# Designing a helical minibinder against FliT

The starting design is an 80-residue helical minibinder that lays its first and third helices against the bacterial flagellar protein FliT.

Target sequence: MYKQILELTEEIETVIGTDDHVRLQNLMARRAEYFSVMEGQGPQPSPGAITIIKKIQECESRCQEQAIRKIESLKKDMDEIRKGKRLGKAYGRFASNG

Starting binder sequence: MSWSERLKKFIELLLELLEELKDIVEDKDLKEEVEEIEEKVKEAKKEFKEAGGDPIKESTVFSKIMIAYIKFIKIAKEVL

Predicted complex (target, then binder):
């Protein structure tokens, strides 16, 4: 159970930097199902499970770092739009369609 | 920075960017999508506060936040 979560989280780490959002969303949904089951059971983690939980958190931290970097890049883009430095893609896409 | 503090920072940053994206987006359907994402992140933020540092509960919140992040990225790619 914890081992399967770790494997999913490691796969998420490999996908999070790509544009494969469908795969990433499916992986996150599968992972969420495991956590839902664990919350319902209330298990006492063994020493081996504690080690795996720490590995999961380390992997989650690396995923967060990648996501934060992308979000900070997008914040920079949004700040530029708010300052009037460039038009957003919504205007460009709209013009392209016209 | 601890895992919990990093998750808190990510949630707060994502909420800030969702509000900014909501202001940028003019399409009514996309604006509704951004508002739905924002609502989900606010719910997850409440769950994070109630988790009390429980790693299983925080990992559940992480999953919800990452799903919201994916949806945010998809919309942002269309408009930025």
């Amino acid at each position: 159970m914890y081992k399967q979560i770790l494997e999913l989280t490691e796969e998420i780490e490999t996908v999070i930097g790509t544009d494969d959002h469908v795969r990433l969303q499916n992986l996150m949904a599968r992972r969420a199902e495991y956590f839902s089951v664990m919350e319902g059971q209330g298990p006492q983690p063994s020493p081996g499970a504690i080690t795996i939980i720490k590995k999961i958190q380390e992997c989650e931290s690396r995923c967060q770092e990648q996501a934060i970097r992308k979000i900070e890049s997008l914040k920079k883009d949004m700040d530029e739009i708010r300052k009037g430095k460039r038009l957003g893609k919504a205007y460009g896409r709209f013009a392209s369609n016209g | 920075m601890s895992w919990s503090e990093r998750l808190k920072k990510f949630i707060e940053l994502l909420l800030e960017l969702l509000e900014e994206l909501k202001d940028i987006v003019e399409d009514k359907d996309l604006k509704e999508e951004v508002e739905e994402i924002e609502e989900k992140v606010k719910e997850a933020k409440k769950e994070f506060k109630e988790a009390g540092g429980d790693p299983i509960k925080e990992s559940t919140v992480f999953s919800k936040i990452m799903i919201a992040y994916i949806k945010f990225i998809k919309i942002a790619k269309e408009v930025l």

On binder helix 1, F10, L13, L14, L17 and L21 cover a nonpolar stripe running through target I68, I71 and M78, flanked by salt bridges to target E65, K75 and R82. Binder helix 3 runs from target F35, past R31 and M28, to H21 and L74. All structures and binding effects described here are computational predictions, with no experimental measurement behind them.

Each design makes one or more substitutions in the binder of the best design so far. Residues of FliT are marked as the target's, and all others belong to the binder.

## 1. F62Q

With F62Q, predicted binding is unchanged. The phenylalanine on helix 3 lies among target M28, R31, E60 and Q64. Glutamine gives up the methionine contact but hydrogen-bonds to target R31 and Q64, so polar bonds may compensate for the lost ring. The starting design stays in place.

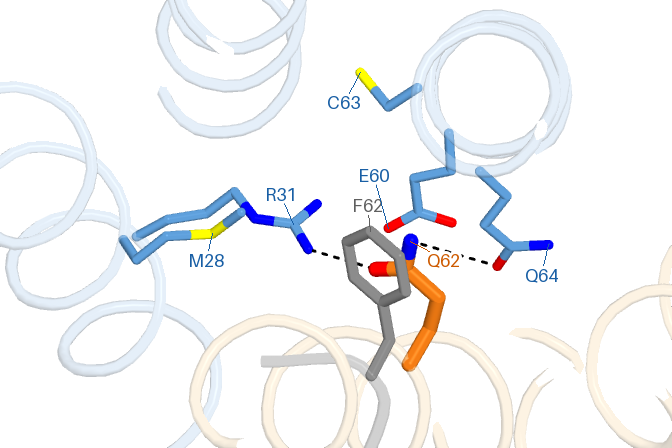
F62Q beside target M28, R31, E60 and Q64, with the old side chain gray, the new one orange and target residues blue. These views use one predicted model apiece and draw its polar contacts as dashes; some don't hold up in repeat predictions, and the text doesn't count them.

## 2. F10R

F10R ranks lower and is dropped. The aromatic ring on helix 1 covers target A67, I68 and I71, whereas arginine reaches only target Q64 and I68. R6 also loses its salt bridge to target E65. A charged tip probably makes a poor cover for this nonpolar patch.

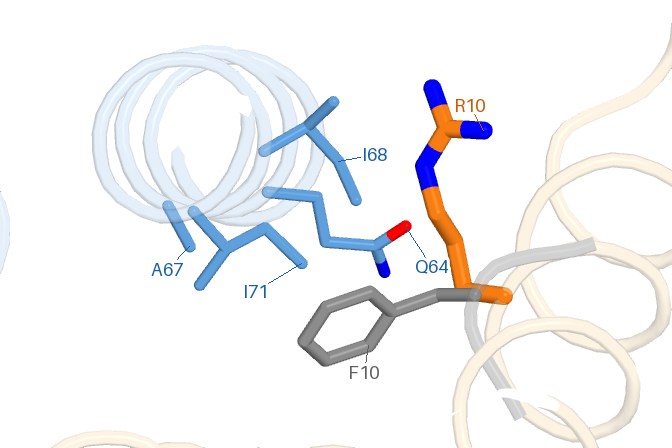
F10R with target Q64, A67, I68 and I71.

## 3. E26D

E26D leaves the ranking about where it was. This loop glutamate only grazes target Y91, while the shorter aspartate forms a salt bridge with target K85. Such a peripheral pair may gain little over interacting with water, and the substitution is not kept.

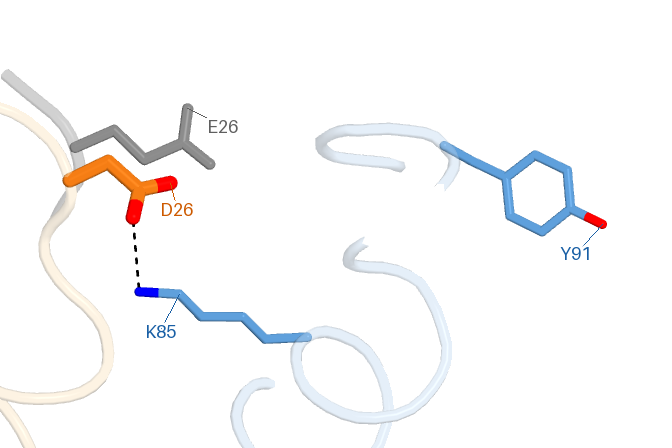
E26D near target K85 and Y91.

## 4. S59E, I70E and A76V

Together, S59E, I70E and A76V make no appreciable difference to predicted binding. Along helix 3, E59 pairs with target R31, but replaces serine's hydrogen bond to target E60 with a close like charge. E70 adds a hydrogen bond to target H21, and V76 touches target L74 as alanine does. Gains and costs may cancel, and none of these substitutions is retained.

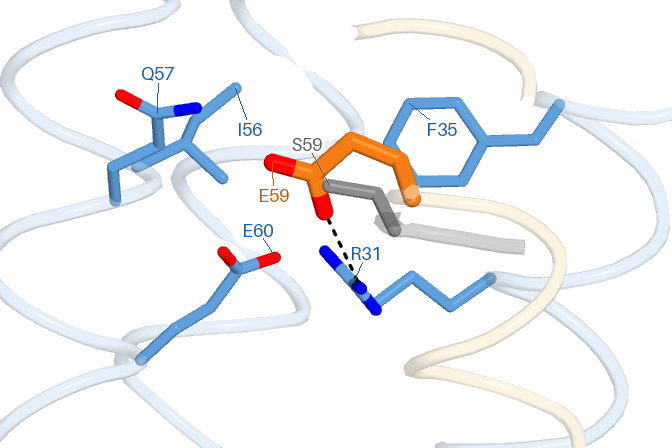
S59E among target R31, F35 and E60.

## 5. W3K and T60I

W3K with T60I comes out ahead in the prediction and becomes the best design so far. At the start of helix 1, tryptophan lies against target Q57, E60 and S61; lysine gives up its hydrogen bonds there but forms a salt bridge with target E60. On helix 3, isoleucine trades threonine's hydrogen bond to target E39 for nonpolar contact with target F35. Both changes make chemical sense, and their contributions cannot be separated.

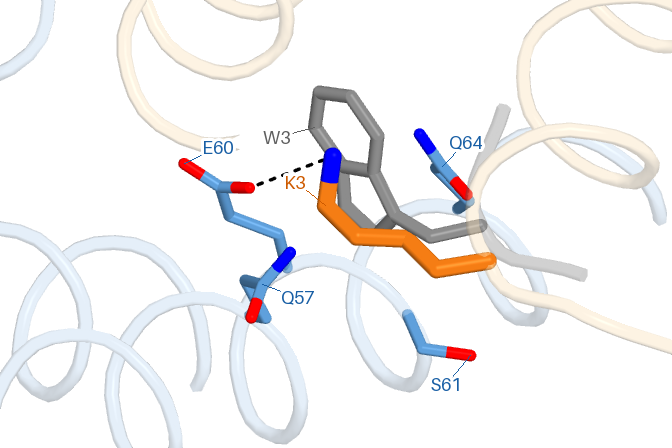
W3K beside target Q57, E60 and S61.

## 6. R6D and F62I

The pair R6D and F62I is predicted to impair binding and is set aside. Arginine on helix 1 hydrogen-bonds to target S61 and lies along target Q64 and E65, but the short aspartate hardly reaches the surface. I62 keeps target E60 and Q64 while losing target M28, R31 and C63. Unlike glutamine in design 1, it offers no hydrogen bonds in return. Either substitution could be responsible.

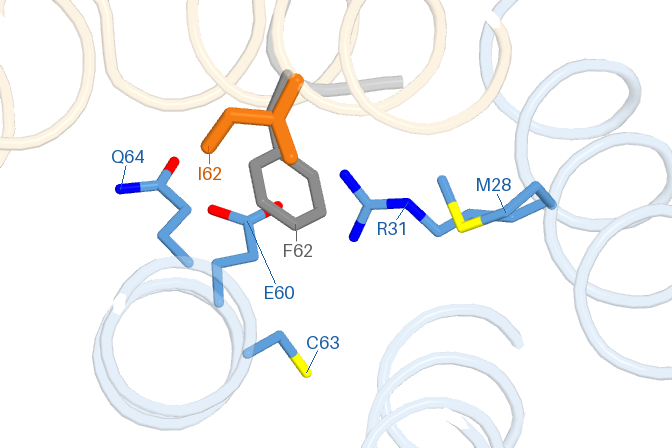
F62I with target M28, R31, E60, C63 and Q64.

## 7. K3E, F10L and I67V

Predicted binding is unchanged by K3E, F10L and I67V, so none is adopted. E3 loses the salt bridge to target E60, and V67 draws back from target M28. L10 no longer reaches target I71 but still covers target A67 and I68. Set beside F10R, this suggests that nonpolar character matters more than aromaticity at position 10.

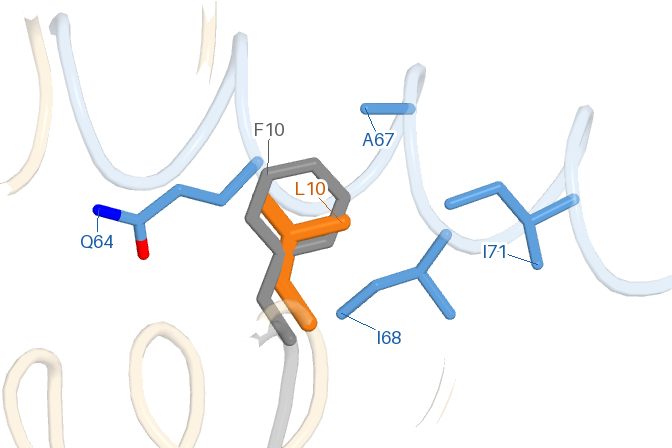
F10L against target Q64, A67, I68 and I71.

## 8. L13Q and K74E

The design carrying L13Q and K74E ranks level with the best design so far, which stands. Glutamine weakens the contact that leucine makes with target I71, while position 74 touches target H21 with either charge. Both positions appear tolerant of change.

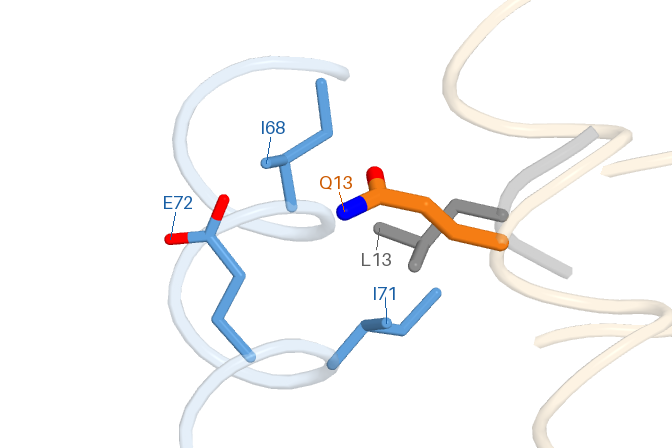
L13Q near target I68, I71 and E72.

## 9. R6K and I70V

R6K and I70V neither improve nor impair predicted binding, and are not carried forward. Lysine preserves the hydrogen bond to target S61 and forms a salt bridge with target E65. Valine stays against target L24, exchanging contact with target Q25 for H21. Each substitution largely conserves the original chemistry.

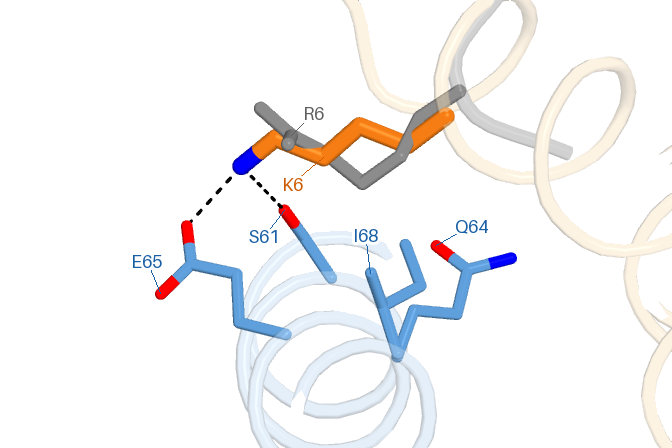
R6K beside target S61, Q64 and E65.

## 10. S59K

On its own, S59K is predicted to diminish binding, so serine stays. Serine hydrogen-bonds to target E60 and, through its backbone, to target R31. Lysine makes a salt bridge with target E60 but loses the bond to target R31, and F62 slips away from target C63. The new charge pair apparently fails to pay for the disturbance around it.

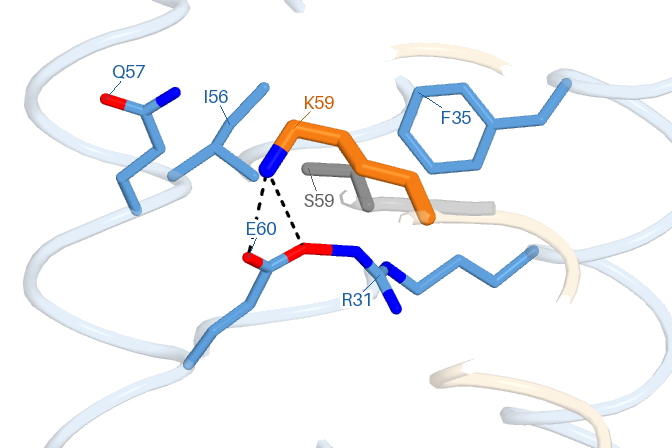
S59K among target R31, F35 and E60.

## 11. L13V, K28E and S63N

Predicted binding is improved by L13V, K28E and S63N, and all three are carried forward. V13 maintains the contact with target I71, and position 28 on helix 2 has no consistent contact before or after. The clearest change is on helix 3, where asparagine keeps serine's hydrogen bond to target R31, adds one to the backbone of target M28, and nestles against target M28 and A32. This makes N63 a plausible source of the gain, although it is not tested alone.

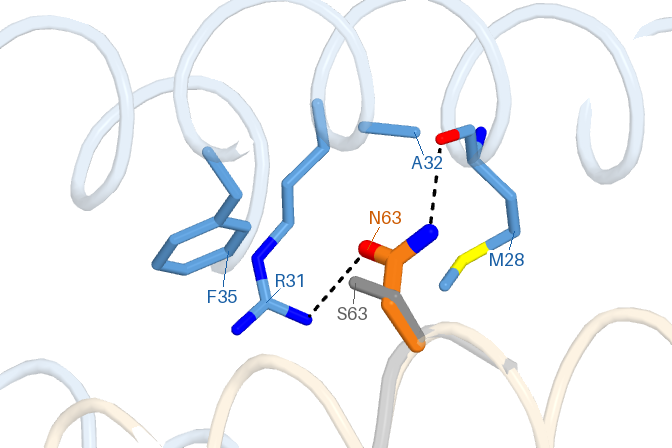
S63N with target M28, R31 and A32.

## 12. F10D, I70V and K77S

The combination of F10D, I70V and K77S ranks far lower and is discarded. Aspartate hydrogen-bonds to target Q64 but abandons target A67, I68 and I71. S77 loses lysine's salt bridge to target D19 and its contact with target H21. V70 keeps its neighbors, target L24 and Q25, and is tolerated in design 9. Given F10R, uncovering the nonpolar patch is the likeliest cause, though K77S may contribute.

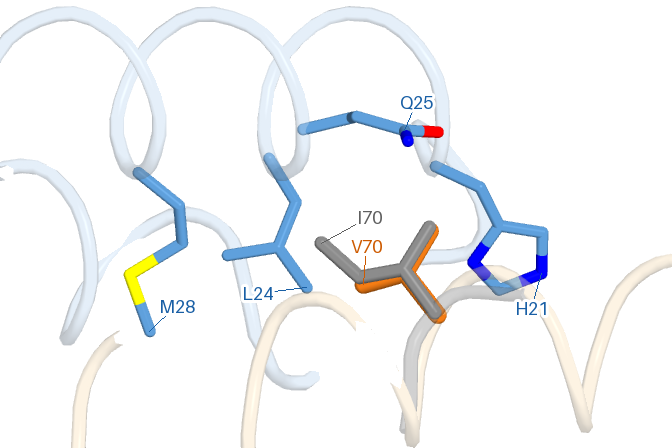
I70V near target H21, L24 and Q25.

## 13. R6Q and E16R

R6Q with E16R holds its place in the prediction without advancing, and neither is kept. Glutamine hydrogen-bonds to target S61 and E65, so position 6 seems to need polar reach more than positive charge. R16 forfeits glutamate's salt bridge to target K75 and finds no lasting partner, suggesting that this bridge is dispensable.

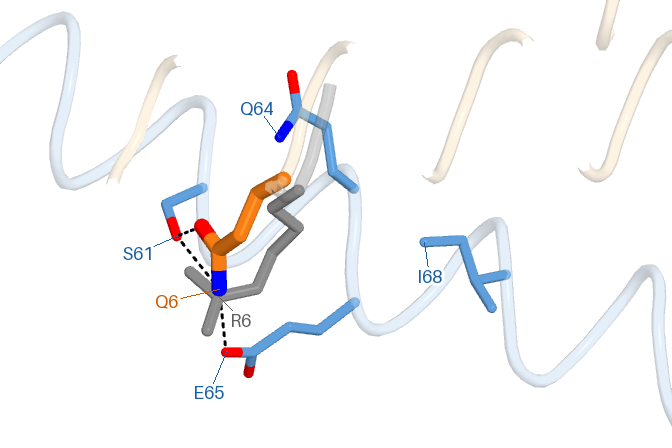
R6Q beside target S61, Q64 and E65.

## 14. K3R and F72Y

K3R and F72Y come out behind in the prediction and are left out. In the best design so far, K3 touches only target Q57; arginine adds contact with target E58 and a salt bridge to target E60. Tyrosine, however, loosens the hold that F72 has on target L74 and M78. Its hydroxyl may suit that nonpolar site poorly, but R6 also loses contacts, so the cause remains uncertain.

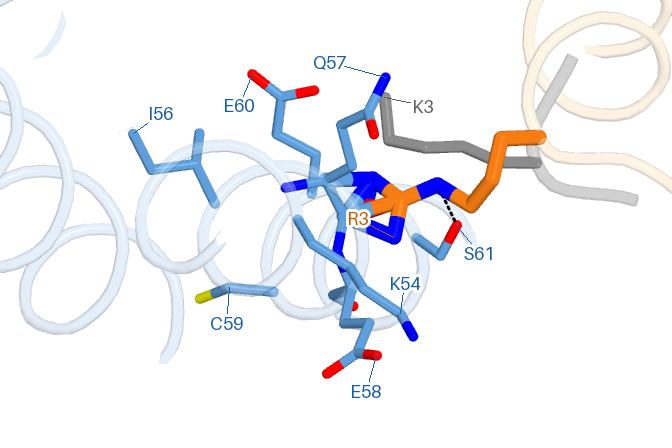
K3R near target Q57, E58 and E60.

## 15. E20Y and S59R

With E20Y and S59R, the ranking is essentially the same, and the best design so far remains. Tyrosine exchanges salt bridges to target K75 and R82 for broad contact with target K75, M78, D79 and R82. R59 pairs with target E60 and retains the backbone bond to target R31, despite their like charges. That bond may distinguish it from S59K, or Y20 may be masking a cost.

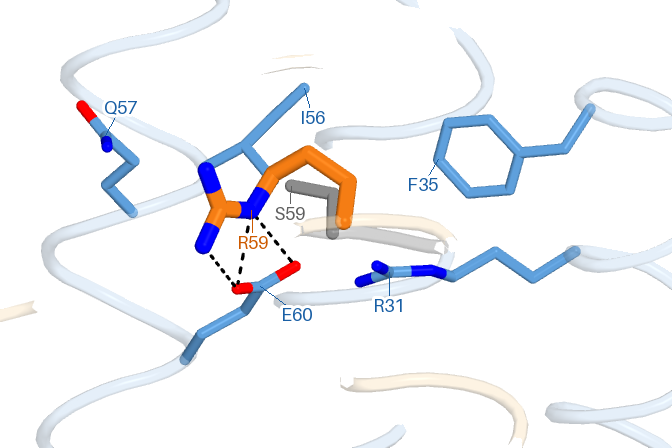
S59R among target R31, F35, I56, Q57 and E60.

## 16. E26R, S59A and L80K

E26R, S59A and L80K have no clear effect on predicted binding and are not adopted. Position 26 makes no persistent contact with either side chain. Alanine loses the hydrogen bond to target E60 but keeps the backbone bond to target R31 and the contact with target F35, so the serine hydroxyl looks optional. At the binder's end, K80 trades contact with target M78 and I81 for a salt bridge to target D77.

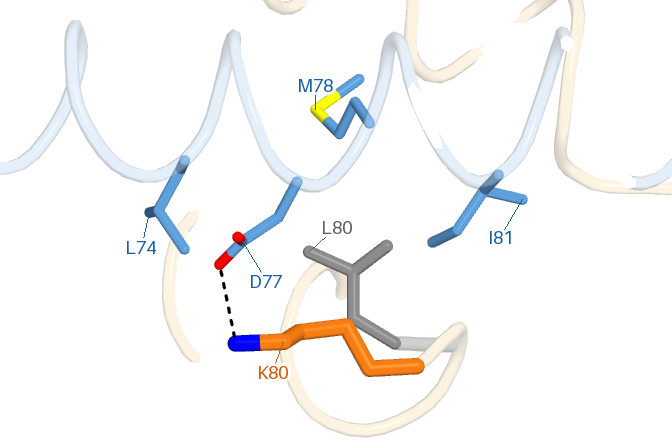
L80K near target D77, M78 and I81.

## 17. L17A

L17A is predicted to boost binding and becomes the best design so far. Leucine on helix 1 touches target I71, K75 and M78, whereas alanine touches only target K75. Nearby, E20 settles against target K75 and loses its salt bridge to target R82. These contacts do not explain the gain. Perhaps the smaller side chain lets the helices seat more comfortably.

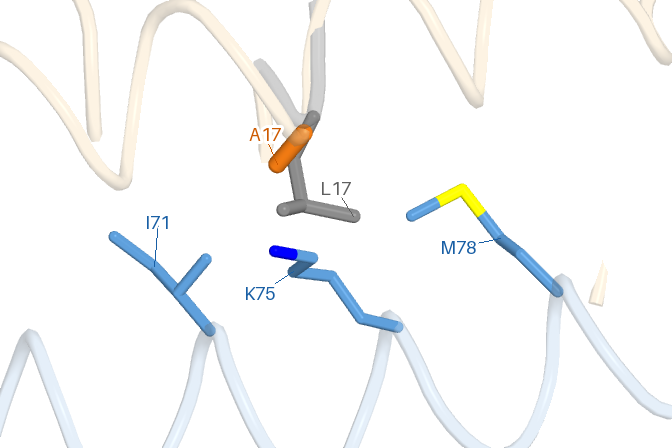
L17A facing target I71, K75 and M78.

## 18. E20I, I60K and A76H

Predicted binding stays about the same with E20I, I60K and A76H, and none is retained. I20 gives up the salt bridge to target K75 but escapes the like charge of target D79. K60 still lies against target F35 and pairs with target E39. H76 reaches target L74 and M78, which alanine scarcely does, but L80 loses both. Much of the new contact seems merely to replace old contact.

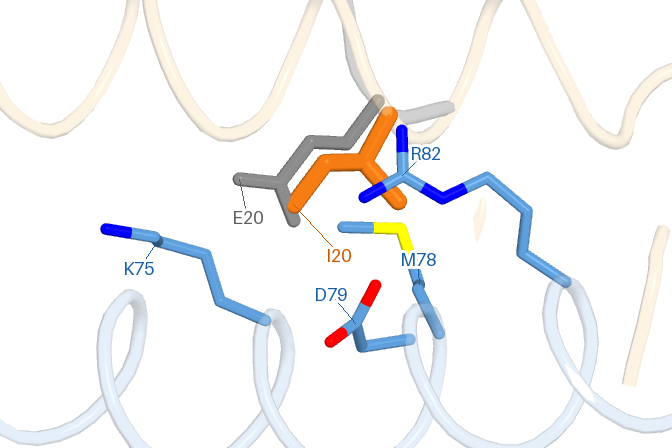
E20I with target K75, M78, D79 and R82.

## 19. I60V

I60V ranks alongside the best design so far, so isoleucine stays. Both branched, nonpolar side chains rest against target F35, and isoleucine's extra carbon appears to add little.

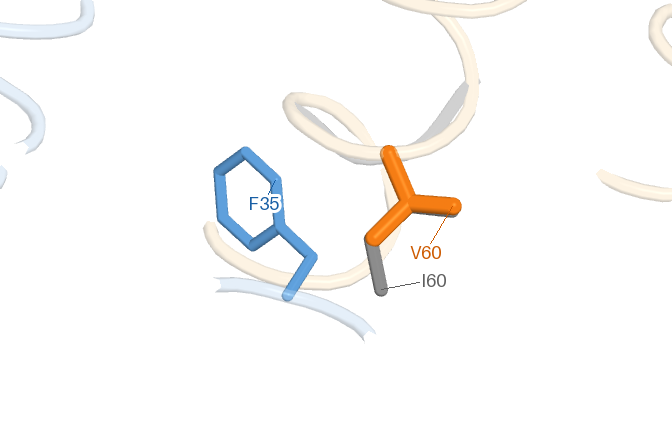
I60V beside target F35.

## The final design

Design 17 is the best overall. It carries W3K, L13V, L17A, K28E, T60I and S63N, ranks far higher than the starting design, and has a confidently predicted interface.

Final binder sequence: MSKSERLKKFIEVLLEALEELKDIVEDEDLKEEVEEIEEKVKEAKKEFKEAGGDPIKESIVFNKIMIAYIKFIKIAKEVL

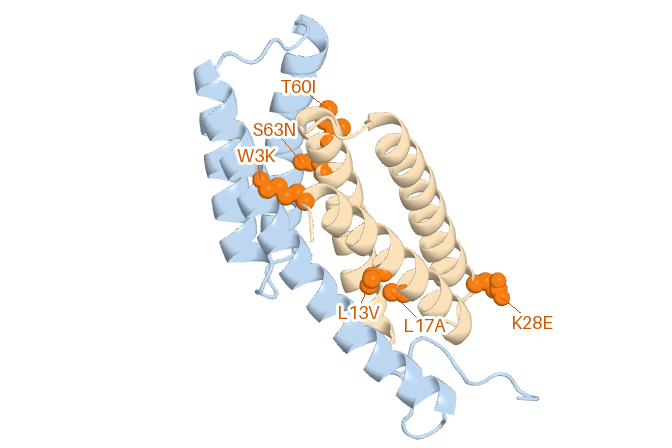
The final complex, with the target pale blue, the binder pale orange and the side chains that differ from the start shown as orange spheres.

## What FliT wants from a binder

On helix 1, the predictions favor a sizable nonpolar residue at position 10, phenylalanine or leucine, over target A67 and I68. Both designs with a charge there rank lower. More bulk is not always favored, however, since alanine outranks leucine at position 17. Position 6 accepts arginine, lysine or glutamine, all long enough to hydrogen-bond to target S61, while aspartate appears in a lower-ranked design.

On helix 3, the favored arrangement has asparagine at 63 bonding to target M28 and R31, isoleucine or valine at 60 against target F35, and phenylalanine at 72 against target L74 and M78. Position 62 accepts phenylalanine or a hydrogen-bonding glutamine. Position 59 accepts several side chains, but lysine is disfavored. F62I, F72Y and K77S call for caution, although each is seen only alongside other substitutions. Binder L21, I24, M66 and Y69 supply further nonpolar contact but remain untested.

Extra salt bridges, as with D26, K59 and K80, bring no predicted gain in the designs that carry them. The predictions instead favor keeping FliT's nonpolar patches covered, with side chains sized to fit and hydrogen bonds alongside.